Interviewer: What is the starting design, and how does it sit? The target is a bacterial ATP-dependent endonuclease, or one domain of it: MHPYESMPDLAQFLGELGYAGYRELGIEKVLLVEGPSDARTVRQFLRKHGKENFSLVLPLGGSALINPNAESELAEVQRISGHVFALVDSERNSPADPVPGDRLAFQQVCARLGINCRILDRRSLDNYLSDAAIKRIKGDNYRALEAYESLSHLSPAWSKAENWRIAMEMNKSDLDGTDLGAFFEAL

The starting minibinder has 87 residues: DELIEELLDIVEEIAEEYDLDFLRRFFELEIRKLRARGMSPREIVRRLGERAYRIFELLRKLFGDMDEKEARRIIRRIERLIEAARR

Co-folded model of the target and the binder:
């Protein structure tokens, strides 16, 4: 370790939790997601599947998905936990678009480390939020995204910071038949 | 015991901010362990207060969603708690 380089924030946090976080509290899995908004949203979906108490959801920071330090940090996270999963957006604009190269590279890093990385079929987590839940939180002038529609192109658009509140109003069955629902069922 | 309860109140506020329900249970378990080792409530609060500070700072870095004024308020509560434990 270089004198001016510290442990990555993610590994340091898991280190502070030590044995209490993994054994004594019943936390069996670590699920890595792209950002803080995603983490809160995914925790709501875990609750709907009865798995919130067995999984610790932590954000990666989007810009760190592909860099030399990311592999080293992910290796340390896997060494500490032993049961690590990742869930990332595809960022596709249509069903015909290829998954971007940086997403595939990240998935390959995960595979080398024994981390199960799911790249979403739809564009992002935003695209799995139900119309009814969106309307309940934001009002009738808002609507659900289509599978590959960008939230930034809606008028009106909600803030990603509200995604977890929207997810809270959803039902488990809203994810039936989706890759995301299958992911939480298998987790 | 008042100091322990204040520690847990601060931890619960942090846990609610980041939606980390287990965090209070984590600290309750750590408190139980330290009591079983014969550690005084004041020493427990000093140690776990410092740990709460470190965990909070790491959560701020990972989640990045708390405004600076609110963060300073929580930090000051932790600092006052640790200082109270020294008296």
């Amino acid at each position: 370790m270089h004198p001016y380089e510290s442990m990555p924030d993610l590994a340091q946090f898991l280190g502070e939790l030590g044995y209490a976080g993994y054994r004594e509290l019943g936390i069996e899995k670590v699920l890595l997601v792209e950002g803080p908004s995603d983490a809160r949203t995914v925790r709501q979906f875990l609750r709907k599947h009865g798995k919130e108490n067995f999984s610790l959801v932590l954000p990666l920071g989007g810009s760190a998905l592909i860099n030399p330090n990311a592999e080293s940090e992910l290796a340390e996270v896997q060494r500490i936990s032993g049961h690590v999963f990742a869930l990332v957006d595809s960022e596709r604009n249509s069903p015909a678009d290829p998954v971007p190269g940086d997403r595939l590279a990240f998935q390959q890093v995960c595979a080398r480390l024994g981390i199960n990385c799911r790249i979403l079929d739809r564009r992002s987590l935003d695209n799995y939020l139900s119309d009814a839940a969106i309307k309940r939180i934001k009002g009738d002038n808002y609507r659900a995204l289509e599978a590959y529609e960008s939230l930034s192109h809606l008028s009106p658009a909600w803030s990603k910071a509200e995604n977890w509140r929207i997810a809270m109003e959803m039902n488990k069955s809203d994810l039936d038949g989706t890759d995301l629902g299958a992911f939480f069922e298998a987790l | 015991d008042e100091l322990i309860e204040e520690l847990l109140d601060i931890v619960e506020e942090i846990a609610e901010e980041y939606d980390l329900d287990f965090l209070r249970r984590f600290f309750e378990l750590e408190i139980r362990k330290l009591r079983a080792r014969g550690m005084s409530p004041r020493e427990i609060v000093r140690r776990l207060g410092e740990r709460a500070y470190r965990i909070f700072e790491l959560l701020r870095k990972l989640f990045g969603d708390m405004d600076e004024k609110e963060a300073r308020r929580i930090i000051r509560r932790i600092e006052r708690l640790i200082e109270a434990a020294r008296r």

Designer: Its second and third helices cover the target's Phe13, Leu17 and Leu25 with nonpolar side chains, ringed by salt bridges to the target's Glu16, Glu24, Arg43 and Arg47. All structures and outcomes here are computed, not measured.

Interviewer: Every mutation is on the binder, each round starting from the best design so far, the baseline. First come aspartate 21 to glutamate and phenylalanine 26 to tyrosine. Asp21 pairs with target Arg47; Phe26 rests against target Leu17 and Leu25. Is predicted binding lower or higher?

Designer: Essentially the same, so the baseline stands. Tyr26 adds hydrogen bonds to the target's backbone, but Glu21 approaches the like-charged target Glu52, and binder Arg51 loses target Glu16. Gains and losses may cancel.

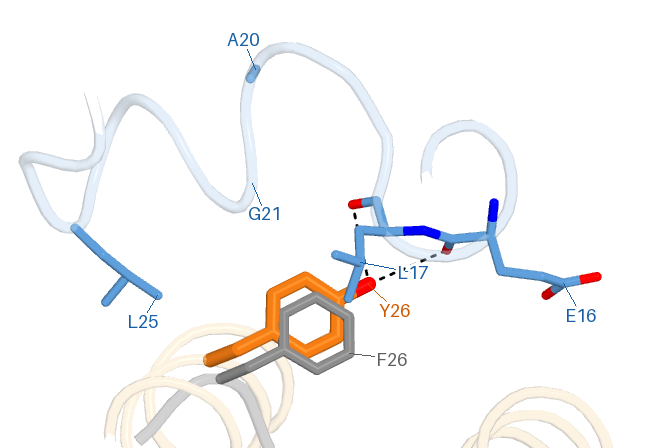
Phenylalanine 26 to tyrosine near target Glu16, Leu17 and Leu25, with the old side chain gray, the new orange and target residues blue. In every panel, a dashed line is a polar contact in that particular model; the text goes by what most predictions agree on, which may be fewer bonds.

Interviewer: Arginine 54 to lysine, with leucine 59 to phenylalanine. Arg54 forms a salt bridge with target Glu16, and Leu59 touches target Phe13. Your best estimate?

Designer: Binding weakens greatly, by this estimate. Phe59 still meets Phe13, but neither Lys54 nor binder Arg51 pairs with Glu16. Lost charge pairing or the bulkier ring could be responsible.

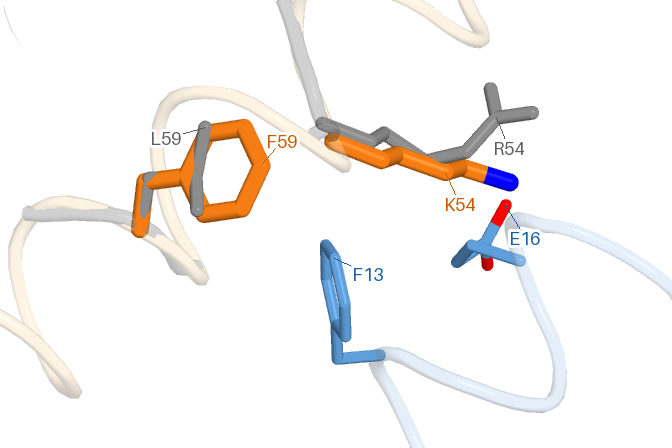
Arginine 54 to lysine and leucine 59 to phenylalanine, near target Phe13 and Glu16.

Interviewer: Glutamate 13 to aspartate, isoleucine 44 to threonine, lysine 61 to arginine and leucine 62 to isoleucine. The first two lack steady target contacts. Lys61 touches target Asp9, and Leu62 touches target Asp9, Leu10 and Phe13. An improvement?

Designer: Yes, a predicted improvement, and all four enter the baseline. Arg61 forms a salt bridge with Asp9, and Ile62 also reaches target Pro59. Both plausibly help, though neither is tested alone.

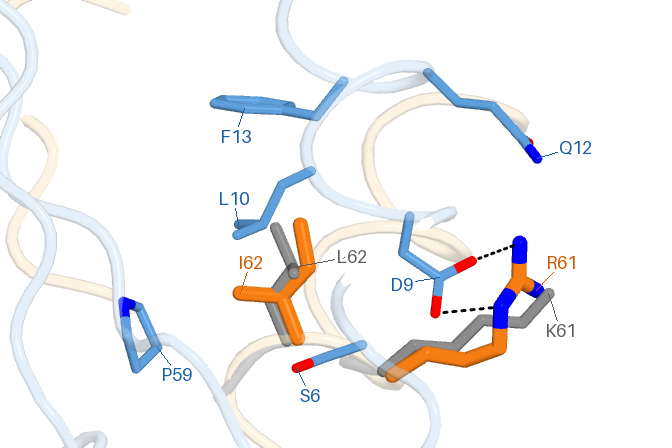
Leucine 62 to isoleucine and lysine 61 to arginine, near target Asp9, Leu10, Phe13 and Pro59.

Interviewer: Glutamate 28 to glutamine, with arginine 51 to lysine. Glu28 has no lasting target contact; Arg51 bonds to target Glu16's backbone and side chain. Which binds more tightly, variant or baseline?

Designer: The variant, in the prediction, so both carry forward. Lys51 makes the same bonds and Gln28 stays clear of the target, so contacts don't explain the gain.

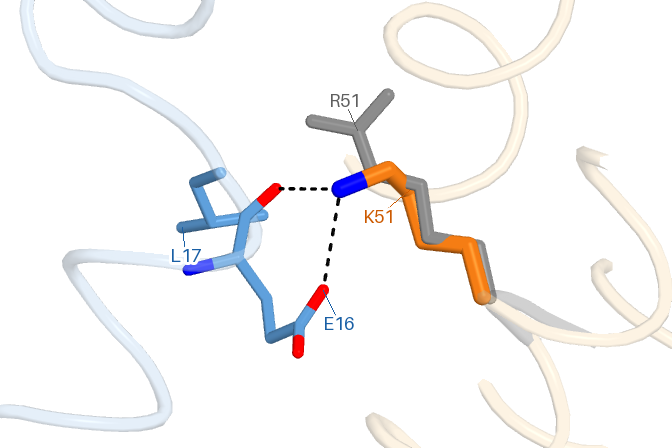
Arginine 51 to lysine, near target Glu16 and Leu17.

Interviewer: Phenylalanine 22 to leucine, arginine 54 to glutamate and arginine 61 to glutamine. Phe22 nestles among target Leu17, Leu25, Ile27 and Leu56; the arginines pair with target Glu16 and Asp9. Would binding remain the same?

Designer: No, it is predicted to fall sharply. Leu22 keeps only Leu17 and Leu56, Gln61 loses the salt bridge, and Glu54 faces Glu16 with the same charge. That repulsion is a likely contributor.

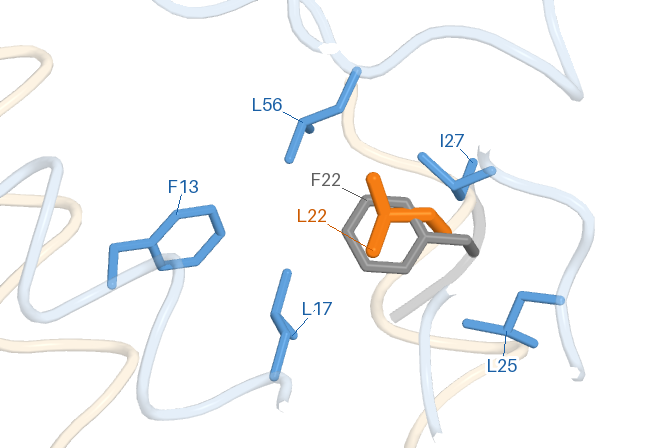
Phenylalanine 22 to leucine, near target Leu17, Leu25, Ile27 and Leu56.

Interviewer: Leucine 23 to alanine, arginine 25 to asparagine, phenylalanine 26 to tyrosine and lysine 51 to glycine. Leu23 grazes target Leu17, Arg25 grazes target Leu25, Phe26 contacts both, and Lys51 holds target Glu16. Lower or higher?

Designer: Predicted binding is much lower. Ala23 and Gly51 lose contact, Asn25 still only brushes Leu25, and Tyr26 bonds to Leu17's backbone but leaves Leu25. Glycine may also loosen its helix.

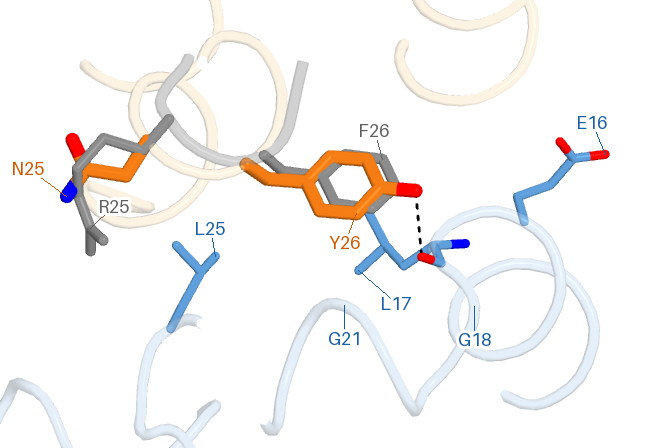
Phenylalanine 26 to tyrosine and arginine 25 to asparagine, near target Leu17, Gly21 and Leu25.

Interviewer: Phenylalanine 26 to tyrosine, lysine 33 to histidine and isoleucine 62 to valine. Phe26 covers target Leu17 and Leu25, Lys33 pairs with target Glu24, and Ile62 spans target Asp9, Leu10, Phe13 and Pro59. What's your estimate?

Designer: Binding weakens, by this estimate. His33 offers Glu24 only a hydrogen bond, Val62 misses Phe13, and binder Lys51 loses its salt bridge. These losses seem to outweigh Tyr26's backbone bonds.

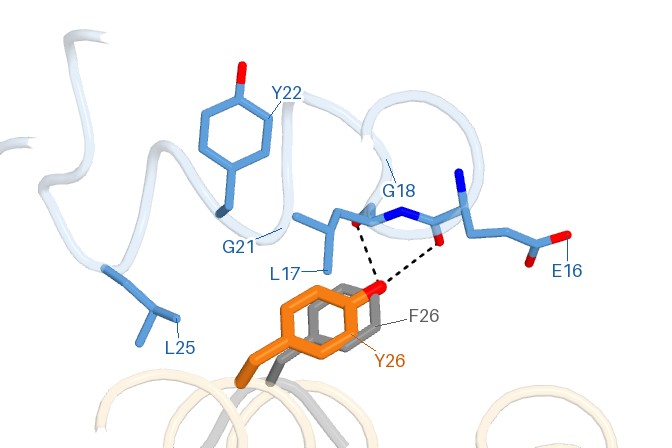
Phenylalanine 26 to tyrosine, near target Glu16, Leu17, Gly21 and Leu25.

Interviewer: Aspartate 21 to asparagine, with phenylalanine 22 to tyrosine. Asp21 now pairs with target Arg43 and Arg47, and Phe22 sits among target Leu17, Leu25, Ile27 and Leu56. Does this improve on the baseline?

Designer: No, it's a predicted step backward. Neutral Asn21 gives up the salt bridges, and Tyr22 loses Leu17 and Leu25, perhaps because a hydroxyl suits this greasy patch poorly.

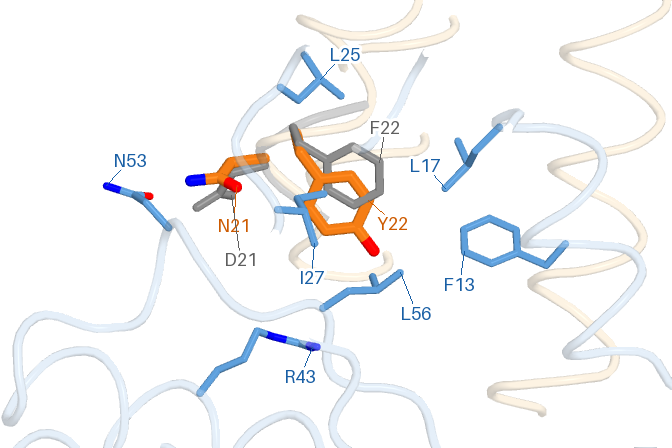
Phenylalanine 22 to tyrosine and aspartate 21 to asparagine, near target Ile27, Arg43, Asn53 and Leu56.

Interviewer: Aspartate 19 to glutamine, leucine 58 to phenylalanine and arginine 61 to phenylalanine. Asp19 pairs with target Arg43 and Arg47, Leu58 lies against target Asp9, Gln12 and Phe13, and Arg61 pairs with Asp9. Which binds more tightly?

Designer: The baseline, by a wide predicted margin. The variant has no reliable placement, so its contacts are unknown. Lost charges and added bulk are both suspects.

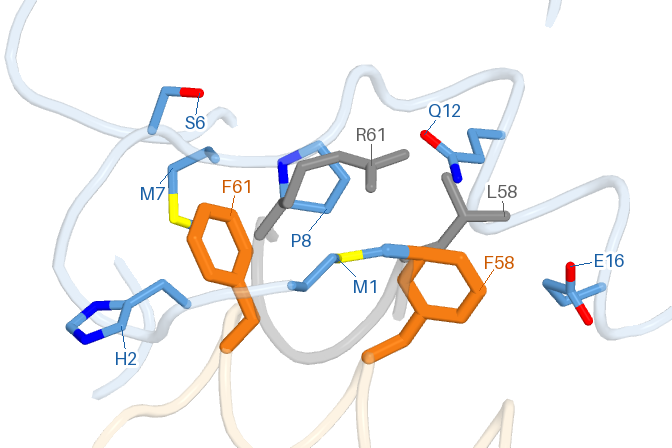
Leucine 58 to phenylalanine and arginine 61 to phenylalanine, with target Pro8, Gln12 and Glu16.

Interviewer: Arginine 54 to glutamate, with leucine 58 to glutamate. Arg54 pairs with target Glu16, and Leu58 touches target Asp9, Gln12 and Phe13. With only these differences, would binding hold?

Designer: No, a large decrease is expected. The complex can't be modelled with confidence, but new acids near Asp9 and Glu16 would presumably be repelled.

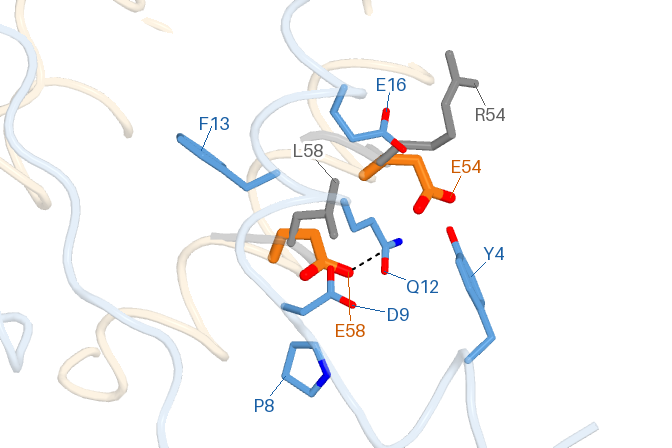
Leucine 58 to glutamate and arginine 54 to glutamate, with target Asp9, Phe13 and Glu16.

Interviewer: Aspartate 19 to histidine, phenylalanine 22 to leucine and valine 45 to alanine. Asp19 engages target Arg43 and Arg47, Phe22 contacts target Leu17, Leu25, Ile27 and Leu56, and Val45 has no steady partner. Lower or higher?

Designer: Higher, in the prediction, and this becomes the baseline. His19 lies against target Arg40 and Trp164, while Leu22 keeps all but Leu25. Binder Glu17 now pairs with Arg40, and binder Leu23 reaches target Phe13. The gain may reflect this broader resettling. Leu22's earlier poor showing probably owed more to its companions.

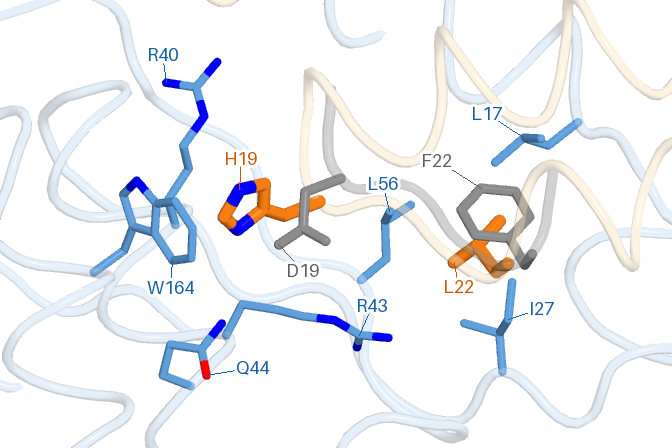
Phenylalanine 22 to leucine and aspartate 19 to histidine, near target Leu17, Arg40, Leu56 and Trp164.

Interviewer: Leucine 23 to valine, arginine 25 to phenylalanine and glutamate 30 to methionine. Leu23 touches target Phe13, Arg25 now bonds to target Leu25's backbone, and Glu30 has no regular contact. Strengthened, weakened or preserved?

Designer: Greatly weakened, by this estimate. Val23 keeps Phe13 and Phe25 touches Leu25, but the hydrogen bond goes. Binder Glu17 and Phe63 also lose target Arg40, suggesting a wider shift.

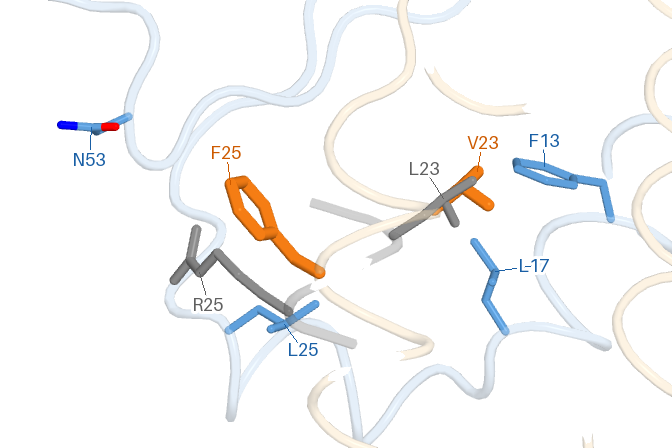
Arginine 25 to phenylalanine and leucine 23 to valine, near target Phe13 and Leu25.

Interviewer: Leucine 23 to methionine and arginine 25 to lysine, replacing those same contacts with target Phe13 and Leu25. An improvement?

Designer: No, a large predicted step backward. Met23 leaves Phe13, Lys25 turns to target Asn53, and binder Glu17's salt bridge to target Arg40 breaks. Keeping similar chemistry is apparently not enough.

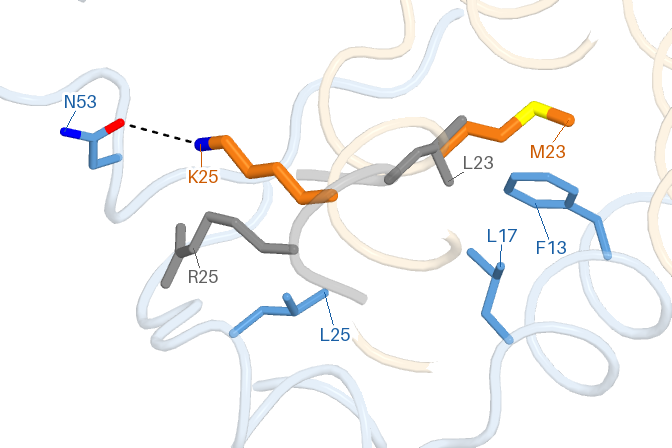
Arginine 25 to lysine and leucine 23 to methionine, near target Phe13, Leu25 and Asn53.

Interviewer: Arginine 25 to leucine, phenylalanine 26 to valine and isoleucine 62 to tyrosine. Arg25 bonds to target Leu25, Phe26 covers it and target Leu17, and Ile62 sits among target Asp9, Leu10, Phe13 and Pro59. Variant or baseline?

Designer: The baseline is predicted to bind far more tightly. No dependable arrangement emerges for the variant. Valine may cover too little, and tyrosine may crowd its site.

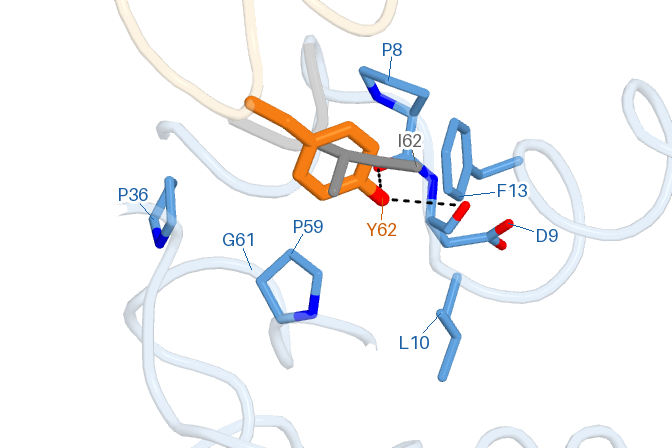
Isoleucine 62 to tyrosine, with target Leu10, Phe13 and Pro59.

Interviewer: Arginine 25 to leucine, arginine 54 to asparagine and isoleucine 62 to lysine. The originals contact target Leu25, Glu16 and the patch around Leu10, respectively. Would binding stay the same?

Designer: No, it is expected to drop steeply. The placement is too uncertain to read, but this removes Glu16's arginine partner and probably puts a charge against nonpolar surface.

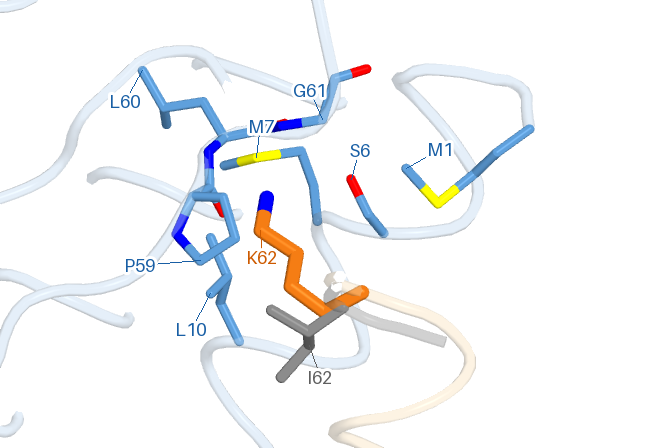
Isoleucine 62 to lysine, laid onto the earlier design's pose, near target Leu10 and Pro59.

Interviewer: Histidine 19 to aspartate, aspartate 21 to arginine, glutamine 28 to glutamate and aspartate 65 to valine. His19 meets target Arg40 and Trp164, Asp21 skims target Arg43, Gln28 has no steady partner, and Asp65 touches target Pro36 and pairs with Arg40. Lower or higher?

Designer: Much lower, as predicted here. Asp19 regains Arg43, and Arg21 pairs with target Glu52 but nears the positive target Arg47. Val65 loses contact, and binder Glu17 releases Arg40. Abandoning Arg40 may be the main cost.

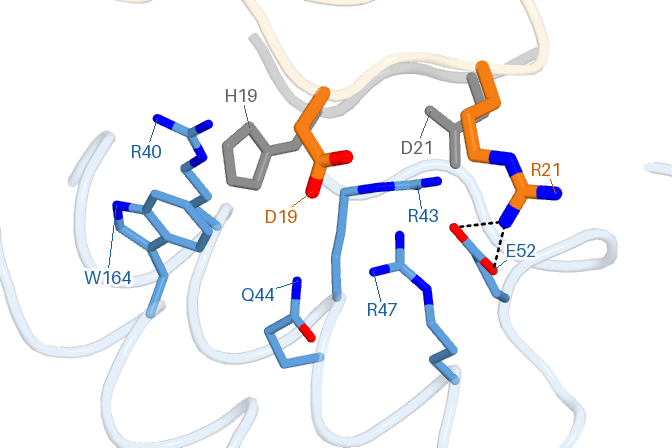
Histidine 19 to aspartate and aspartate 21 to arginine, near target Arg40, Arg43, Arg47 and Glu52.

Interviewer: Which design is best overall?

Designer: The round eleven design, which also carries the mutations from rounds three and four. It has a confidently modelled interface and is predicted to bind far better than the start: DELIEELLDIVEDIAEEYHLDLLRRFFQLEIRKLRARGMSPRETARRLGEKAYRIFELLRRIFGDMDEKEARRIIRRIERLIEAARR

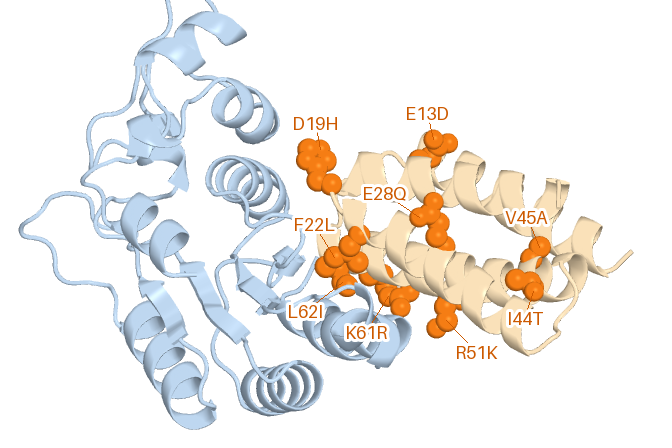
The final complex, target pale blue and binder pale orange, with side chains that differ from the start as orange spheres.

Interviewer: What does this target want from a binder?

Designer: The predictions favor a nonpolar center. Binder Leu22 and Phe26 cover the patch around target Leu17, while Leu23, Ile55, Leu58, Leu59 and Ile62 surround target Phe13, and Phe63 reaches target Pro36 and Pro59.

At the rim, they favor positive binder residues facing target acids: Lys51 and Arg54 at Glu16, Arg61 at Asp9, and Lys33 at Glu24. Target Arg40 suits binder Glu17 and Asp65, with His19 alongside.

They disfavor acids near target Glu16, and aromatic or charged replacements at binder positions 58 and 62. Every variant replacing binder Arg25 or Arg54 fares far worse. Since mutations always come in groups, these preferences remain inferences.